Biochemist: The target is the C-terminal cupin domain of a type II phosphomannose isomerase from a Candidatus Woesearchaeota archaeon.

Target sequence: MKNQDFYSEKRPWGGYTLFADNEQCSVKILEVSGQLSLQSHNYREESWYVVSGKVEVLLGPVFADLDEIKKNLETVELNVGENIFIPVKHIHTMKNLGEKSALILEVSKGEYKEDDIIRYEDIYGRVK

Starting nanobody, numbered sequentially along the chain: EVQLVESGGGQVETGGSLRLSCQASGSISDMYLMAWFRQRPGKEREFVATIFRKRGLTTYGSSVKGRFTISRDNAKSTVYLQMNSLKPEDTAVYYCYALKKGSGSWGQGTQVTVSS

Folding the sequences together gives this model.
């Protein structure tokens, strides 16, 4: 099944290839060289499985204040073969910890609605 | 691997209360979060409540906020869901979830039935 014409998209943090997108779920491989936006989903849940590399996942409760969100994030390091389930309405992001990009299998379930994703911080708009 | 066993489910009348327990096979003090989910008849699994390791912060699904309280007892390796003011729409199988370093674990579920 190599060299199929799957949809791919480049992003500042890396990119992804979409393998399935239907009413039951979406399935992507993320190539993570940087860090995803700090976000939550109102209707979708996600599972992330480390195919290769090493990542840091930040996970925590939703607050209105960004400083409060950041104070209360748990830090979870994931190595090859490890996974994390991210419920709806939970703050999350992922950052590459390795020298090479990490490959992450993402399975996402739930409704694709206009107000599903909320972005709290874009890593490429951050002054640090 | 952490094993999670839910208990405390059963039948209760509308307006009643019930406390669910989730016993872990090992220490829960190092888990990043523990949570309750439920699956109502004919519906997808939905989020109910989470308790985080950091400061013991909690968050709740909108349909249960104000009625349900999640808590934990590290000495007993147990997380609880206190359910008050129960409604027929709270009828569901309730699942415990725990996130430990590098992995998550699910319990088998316990049935809650709220009669009108």
């Amino acid at each position: 099944m190599k060299n199929q014409d799957f949809y791919s998209e480049k992003r500042p943090w890396g990119g992804y290839t979409l393998f399935a997108d239907n009413e039951q779920c979406s399935v992507k491989i993320l190539e993570v060289s940087g860090q995803l936006s700090l976000q939550s989903h109102n209707y979708r849940e996600e599972s992330w499985y480390v195919v290769s590399g090493k990542v840091e996942v930040l996970l925590g409760p939703v607050f209105a204040d960004l400083d409060e969100i950041k104070k209360n994030l748990e830090t979870v390091e994931l190595n090859v073969g490890e996974n994390i389930f991210i419920p709806v309405k939970h703050i999350h992001t992922m950052k590459n910890l390795g020298e090479k990009s990490a490959l992450i299998l993402e399975v996402s379930k739930g409704e694709y609605k206009e107000d599903d994703i909320i972005r709290y911080e874009d890593i490429y708009g951050r002054v640090k | 691997e952490v094993q999670l066993v839910e208990s405390g489910g059963g039948q209760v009348e509308t307006g009643g209360s019930l406390r669910l327990s989730c016993q872990a096979s090992g220490s829960i003090s190092d888990m990043y979060l523990m949570a309750w989910f439920r699956q109502r008849p004919g519906k997808e699994r939905e989020f109910v409540a989470t308790i985080f390791r950091k400061r013991g912060l909690t968050t709740y699904g909108s349909s249960v906020k104000g009625r349900f309280t999640i808590s934990r007892d590290n000495a007993k390796s147990t997380v609880y869901l206190q359910m008050n003011s129960l409604k027929p729409e709270d009828t569901a199988v309730y699942y415990c979830y725990a996130l430990k370093k590098g992995s998550g674990s699910w319990g088998q579920g316990t049935q809650v039935t709220v009669s009108s």

Structural biologist: Every structure here is computed, and every change in binding reflects how a prediction model rates the interface, not a measurement.

Biochemist: What happens with M to V at position 34, in the binder's CDR1?

Structural biologist: Predicted binding is improved, and this candidate becomes the reference. The starting design cannot be placed reliably on the target. V34 itself makes no consistent contact, so the benefit may be indirect, perhaps through the way this shorter, branched side chain supports the binding loops.

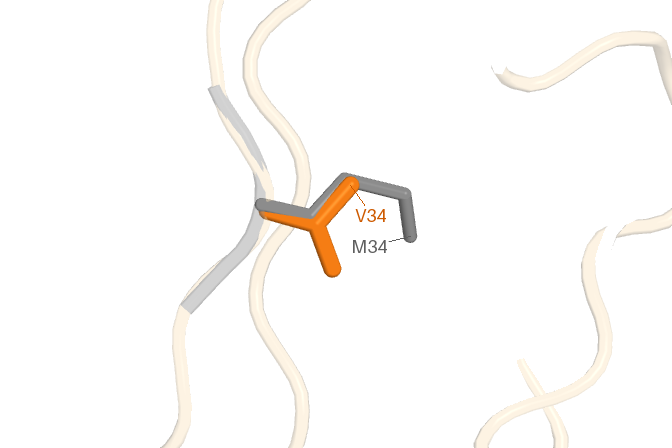
M to V at position 34, with no target residue near enough to draw; close-ups show the old side chain in gray, the new in orange and target residues in blue. In every panel, a dashed line is a polar contact in that particular model; the text goes by what most predictions agree on, which may be fewer bonds.

Biochemist: With V34 in place, what about R to K at position 53, in CDR2?

Structural biologist: Predicted binding is essentially unchanged, so R53 stays. Arginine rests against the target's E74 and forms a salt bridge with it. With lysine, the binder's backbone hydrogen-bonds to E74 instead, and one interaction may roughly compensate for the other.

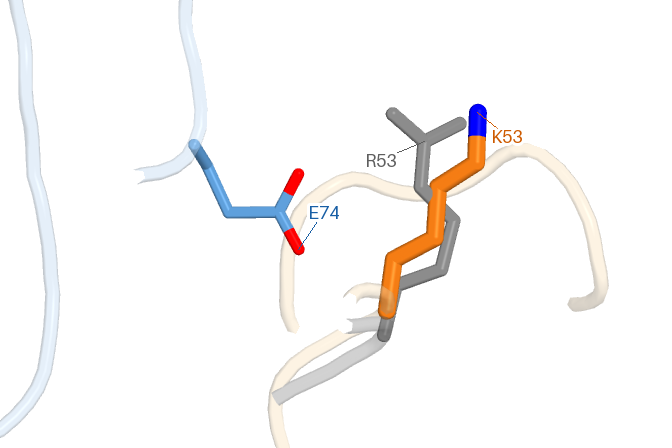
R to K at position 53, with target E74.

Biochemist: And G to L at position 102, in CDR3?

Structural biologist: That candidate is expected to be a weaker binder, and we keep glycine. G102 only grazes the target's E82 and N83, while leucine leaves the binder's placement uncertain. A bulky hydrophobic side chain may be hard to fit beside these polar residues.

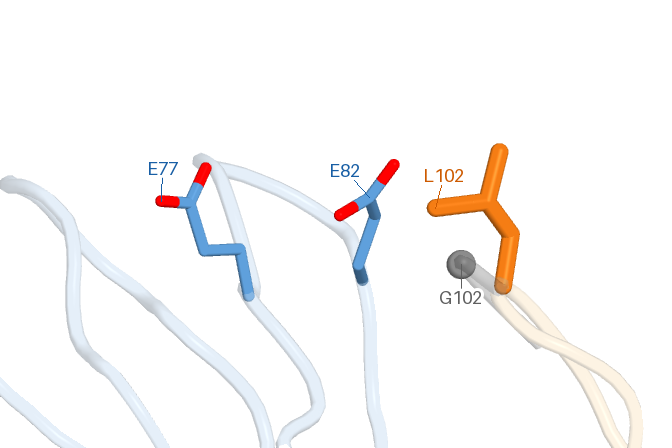
G to L at position 102, with target E77 and E82.

Biochemist: How does T to H at position 50, in CDR2, fare?

Structural biologist: Predicted binding is much weaker, so threonine remains. T50 hydrogen-bonds to the target's H90, and with histidine no dependable binding arrangement emerges. Histidine can form hydrogen bonds too, but its ring probably cannot reproduce the geometry of a small hydroxyl-bearing side chain.

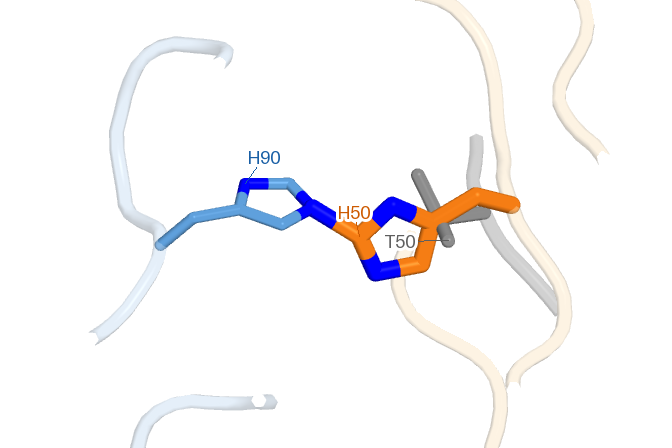
T to H at position 50, with target H90.

Biochemist: What does L to Y at position 57, also in CDR2, do?

Structural biologist: It leaves predicted binding about the same, and the reference stands. Leucine lies against the target's P61, F63 and N72. Tyrosine keeps P61 and F63 but loses N72. Proline and phenylalanine are natural partners for an aromatic ring, yet it brings no apparent advantage here.

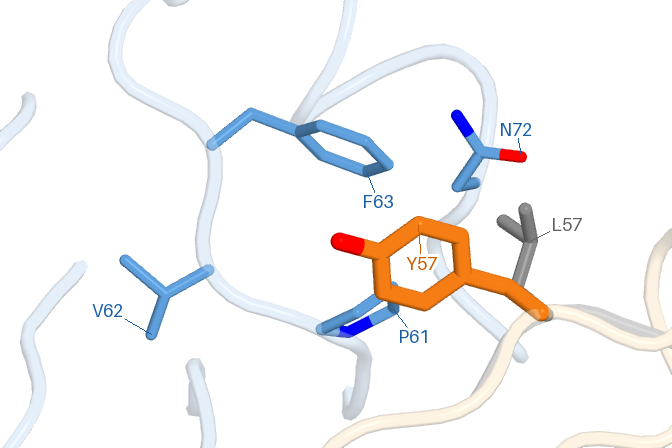
L to Y at position 57, with target P61, V62, F63 and N72.

Biochemist: Take Y to G at position 97, at the base of CDR3.

Structural biologist: Predicted binding is reduced, so Y97 is retained. Tyrosine only brushes the target's F85, yet without it the model cannot settle on a placement. That light contact hardly explains the loss; the ring may also support the binder's own structure.

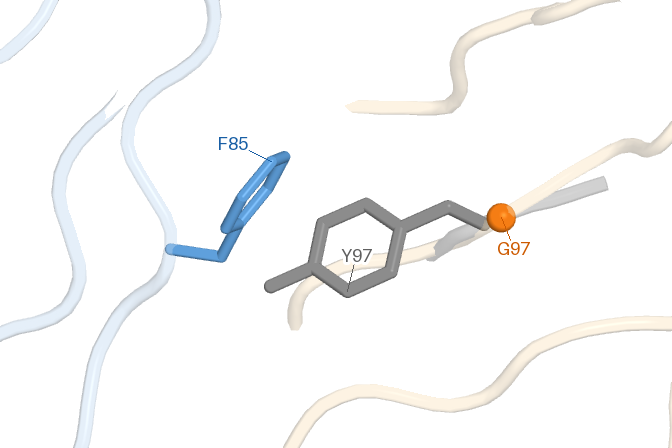
Y to G at position 97, with target F85.

Biochemist: What about K to W at position 54, in CDR2?

Structural biologist: We expect a weaker binder and keep lysine. K54 hydrogen-bonds to the backbone of the target's K71 and L73 and lies against N72, while its own backbone bonds to E74. With tryptophan, the complex becomes uncertain. A flexible chain ending in an amine suits exposed backbone carbonyls, which a rigid indole probably cannot reach in the same way.

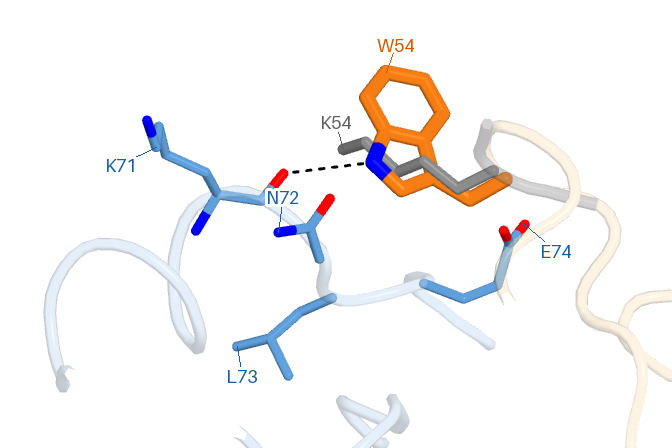
K to W at position 54, with target K71, N72, L73 and E74.

Biochemist: And Y to N at position 32, in CDR1?

Structural biologist: Predicted binding is stronger, making this the new reference. Tyrosine contacts the target's E74 and V76, whereas asparagine contacts only V76. Elsewhere, the backbone of binder R53 gains a hydrogen bond to E74, and binder Y97 settles against target F85. Removing the large ring may let neighboring parts of the binder sit better.

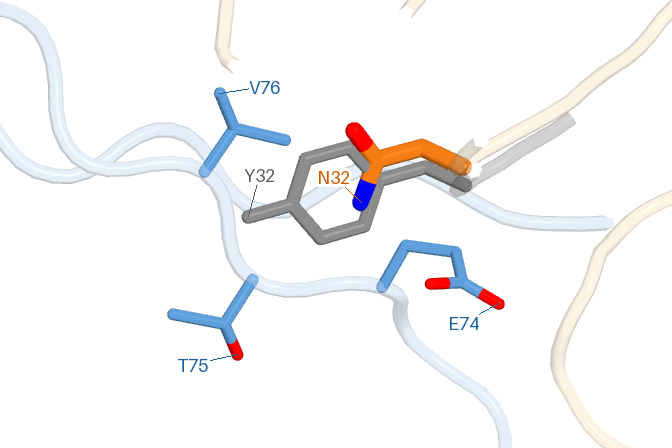
Y to N at position 32, with target E74, T75 and V76.

Biochemist: On that background, how does F to Y at position 52, in CDR2, compare?

Structural biologist: Predicted binding is sharply reduced, so F52 stays. Phenylalanine nestles against the target's G60, P61 and H90, and tyrosine yields no reliable placement. The only addition is a hydroxyl, which suggests that this arrangement lacks the room or a polar partner for it.

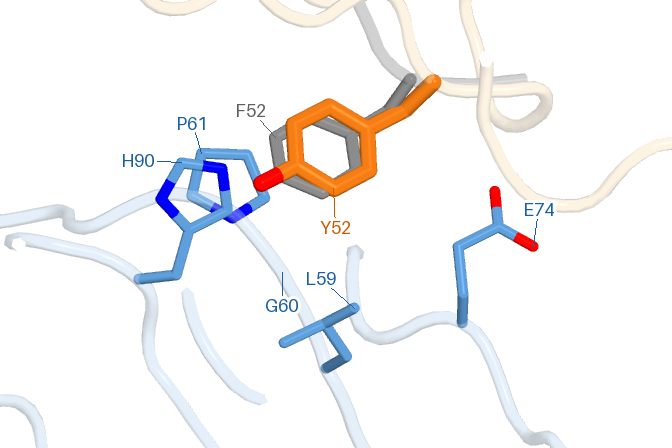
F to Y at position 52, with target L59, G60, P61, E74 and H90.

Biochemist: What comes of G to Q at position 104, in CDR3?

Structural biologist: The candidate is expected to be a stronger binder and takes over as the reference. Glycine has no lasting contact with the target. Glutamine hydrogen-bonds to the target's N83 and the backbone of F85, and leans on I84. Its reach, and an amide that can both donate and accept hydrogen bonds, seem well suited to this strand.

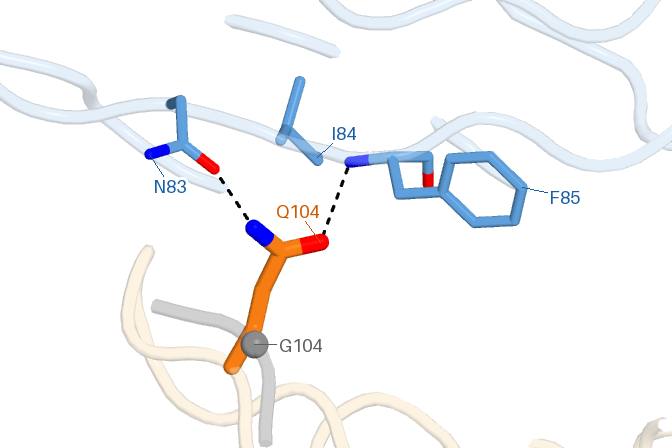
G to Q at position 104, with target N83, I84 and F85.

Biochemist: What about T to K at position 50?

Structural biologist: Predicted binding is far weaker, and T50 is kept. Threonine's hydrogen bond to target H90 gives way to a complex that cannot be modelled with confidence. Lysine and histidine are both larger than threonine, so the shared problem is plausibly crowding together with the loss of a well-placed hydroxyl.

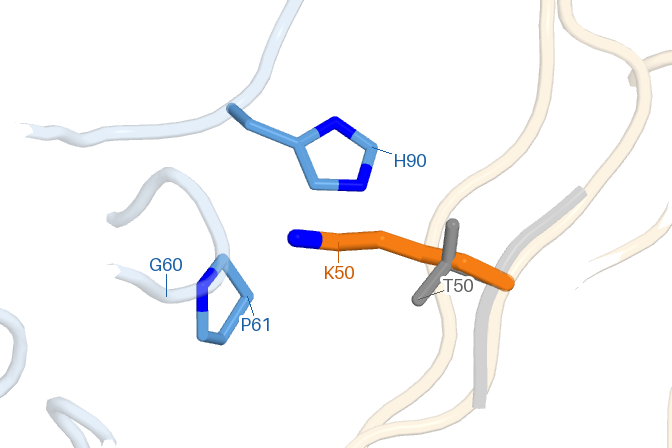
T to K at position 50, laid onto the earlier design's pose, with target G60, P61 and H90.

Biochemist: And Y to I at position 97?

Structural biologist: Predicted binding is reduced, leaving the reference as it is. Isoleucine sits against the target's F85, which tyrosine only skims in this reference. Binder F47, T59 and L99 also gain contacts with target K89, P61 and F85, respectively. However, binder F37 loses target F85, binder F47 loses target P87, and the salt bridge from binder E44 to target K109 disappears. Those framework contacts may be worth more than the gains.

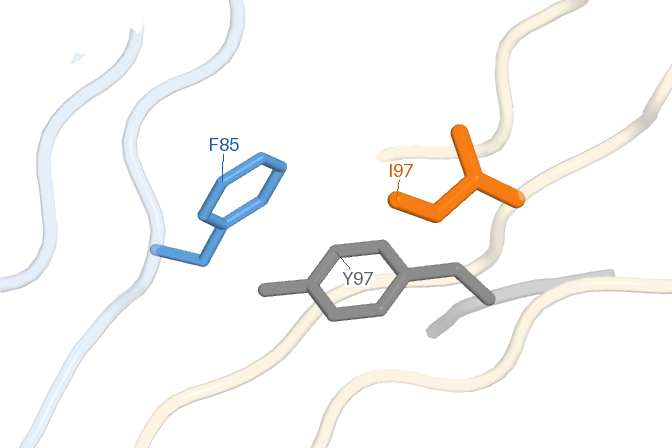
Y to I at position 97, with target F85.

Biochemist: How about T to D at position 59, in CDR2?

Structural biologist: This is expected to be a much weaker binder, so threonine stays. T59 lightly touches the target's K89 and H90; with aspartate, the binder finds no convincing position. A negative charge near lysine might look attractive, but a carboxylate is costly to strip of water unless its partners are precisely placed, and that may be the difficulty.

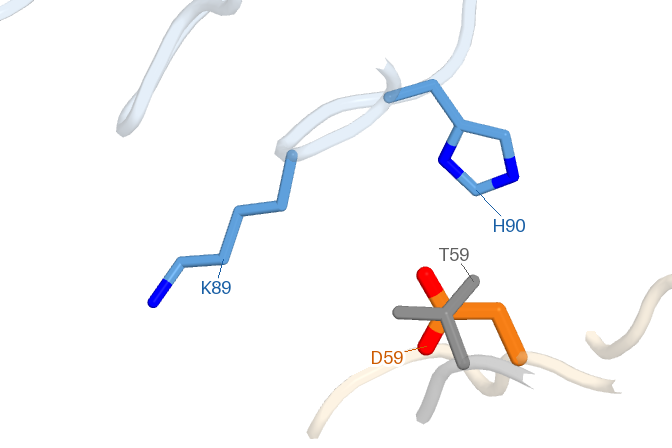
T to D at position 59, with target K89 and H90.

Biochemist: What happens with L to G at position 57?

Structural biologist: Predicted binding is improved, and G57 joins the reference. Leucine's contacts with the target's P61, F63 and N72 shrink to a glancing touch on P61. Binder R55 loses a hydrogen bond to target N72 but comes to rest on K71, while binder T59 now hydrogen-bonds to the backbone of target K89 and contacts H90. Since tyrosine here makes little difference, glycine's small size or flexibility may be what lets CDR2 reseat.

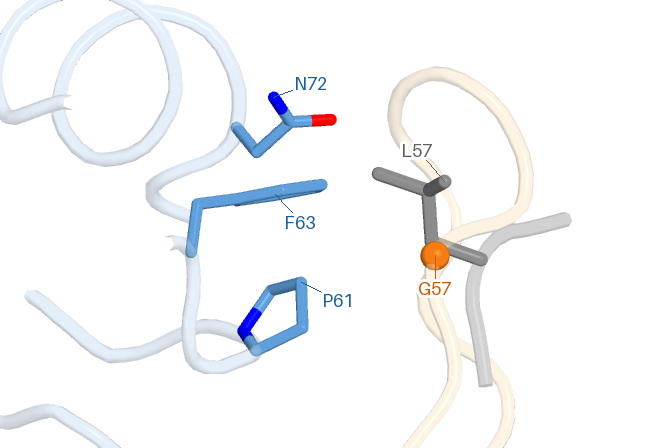
L to G at position 57, with target P61, F63 and N72.

Biochemist: With Q104 and G57 now present, what does F to Y at position 52 do?

Structural biologist: Predicted binding is about unchanged, so we keep F52. Phenylalanine contacts the target's L59, G60, P61 and H90. Tyrosine trades L59 for E74 and adds a hydrogen bond to the G60 backbone. Binder S62 gains a hydrogen bond to target K89, binder T59 swaps its bond to that residue's backbone for simple packing, and binder R55 loses contact with target N72. The hydroxyl's cost evidently depends on context. Nearby G57 may give it room, although the effect of Q104 cannot be separated out.

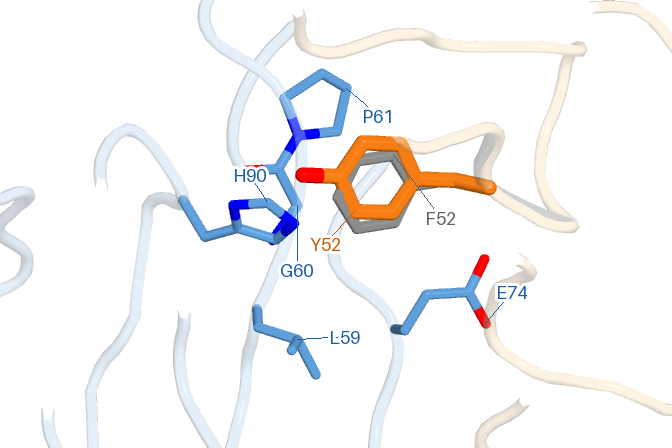
F to Y at position 52, with target L59, G60, P61, E74 and H90.

Biochemist: And G to A at position 102?

Structural biologist: Predicted binding is stronger, and the change is carried forward. Glycine makes only faint contact with the target's V76, L78 and N83, while alanine fits against E82. Binder S62 gains a hydrogen bond to target K89, though binder Q104 loses its bond to the target's F85 backbone. A methyl group may fill a space too small for leucine, bearing in mind that leucine is assessed on an earlier reference.

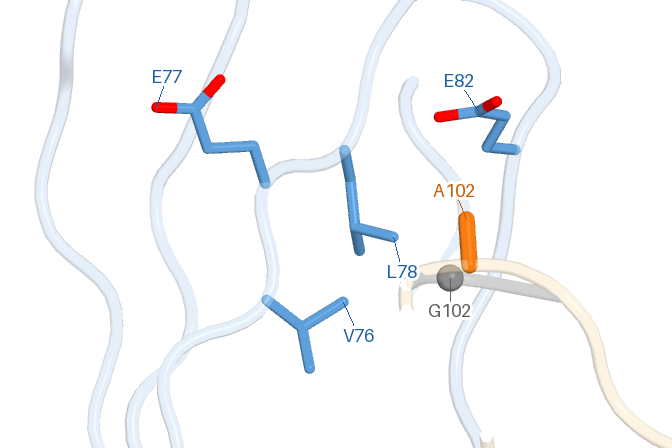
G to A at position 102, with target V76, E77, L78 and E82.

Biochemist: Which design is best overall?

Structural biologist: This last one, which combines N32, V34, G57, A102 and Q104. It is expected to be a far stronger binder than the start, and its interface is modelled with confidence.

Final sequence: EVQLVESGGGQVETGGSLRLSCQASGSISDMNLVAWFRQRPGKEREFVATIFRKRGGTTYGSSVKGRFTISRDNAKSTVYLQMNSLKPEDTAVYYCYALKKASQSWGQGTQVTVSS

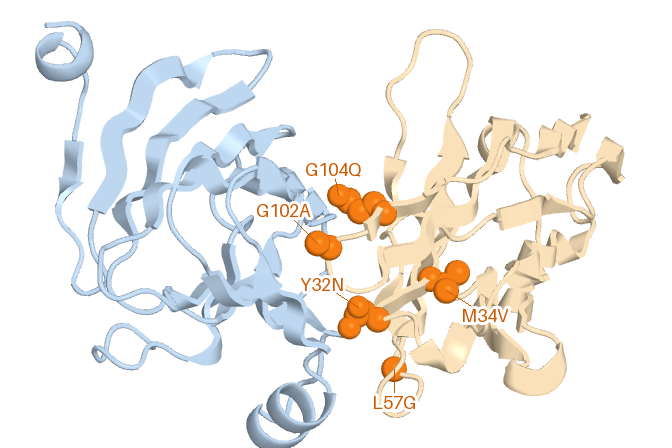
The whole final complex, with the target in pale blue, the binder in pale orange and side chains that differ from the start as orange spheres.

Biochemist: So what does this target want from a binder?

Structural biologist: The predictions favor a CDR2 that carries much of the interface. It needs a small hydroxyl at binder position 50 for target H90, an aromatic ring at 52 against target L59, G60, P61 and H90, and lysine at 54 for the backbone around target L73. Binder T59 bonds to the target's K89 backbone. Target E74 engages binder N32, K54 and R53, and that last position also tolerates lysine.

In CDR3, the models prefer tyrosine at 97, alanine at 102 against target E82, and glutamine's amide at 104 for target N83. The framework takes part too, with binder F37 and F47 covering the target's hydrophobic stretch from F85 to V88, and binder E44 and S62 pairing with target K109 and K89, respectively. Smaller residues at binder positions 32, 34 and 57 are favored, apparently in large part for indirect reasons.

The predictions argue against histidine or lysine at binder position 50, tryptophan at 54, aspartate at 59, glycine or isoleucine at 97, and leucine at 102. At 52, phenylalanine is the safer choice, since tyrosine is at best neutral.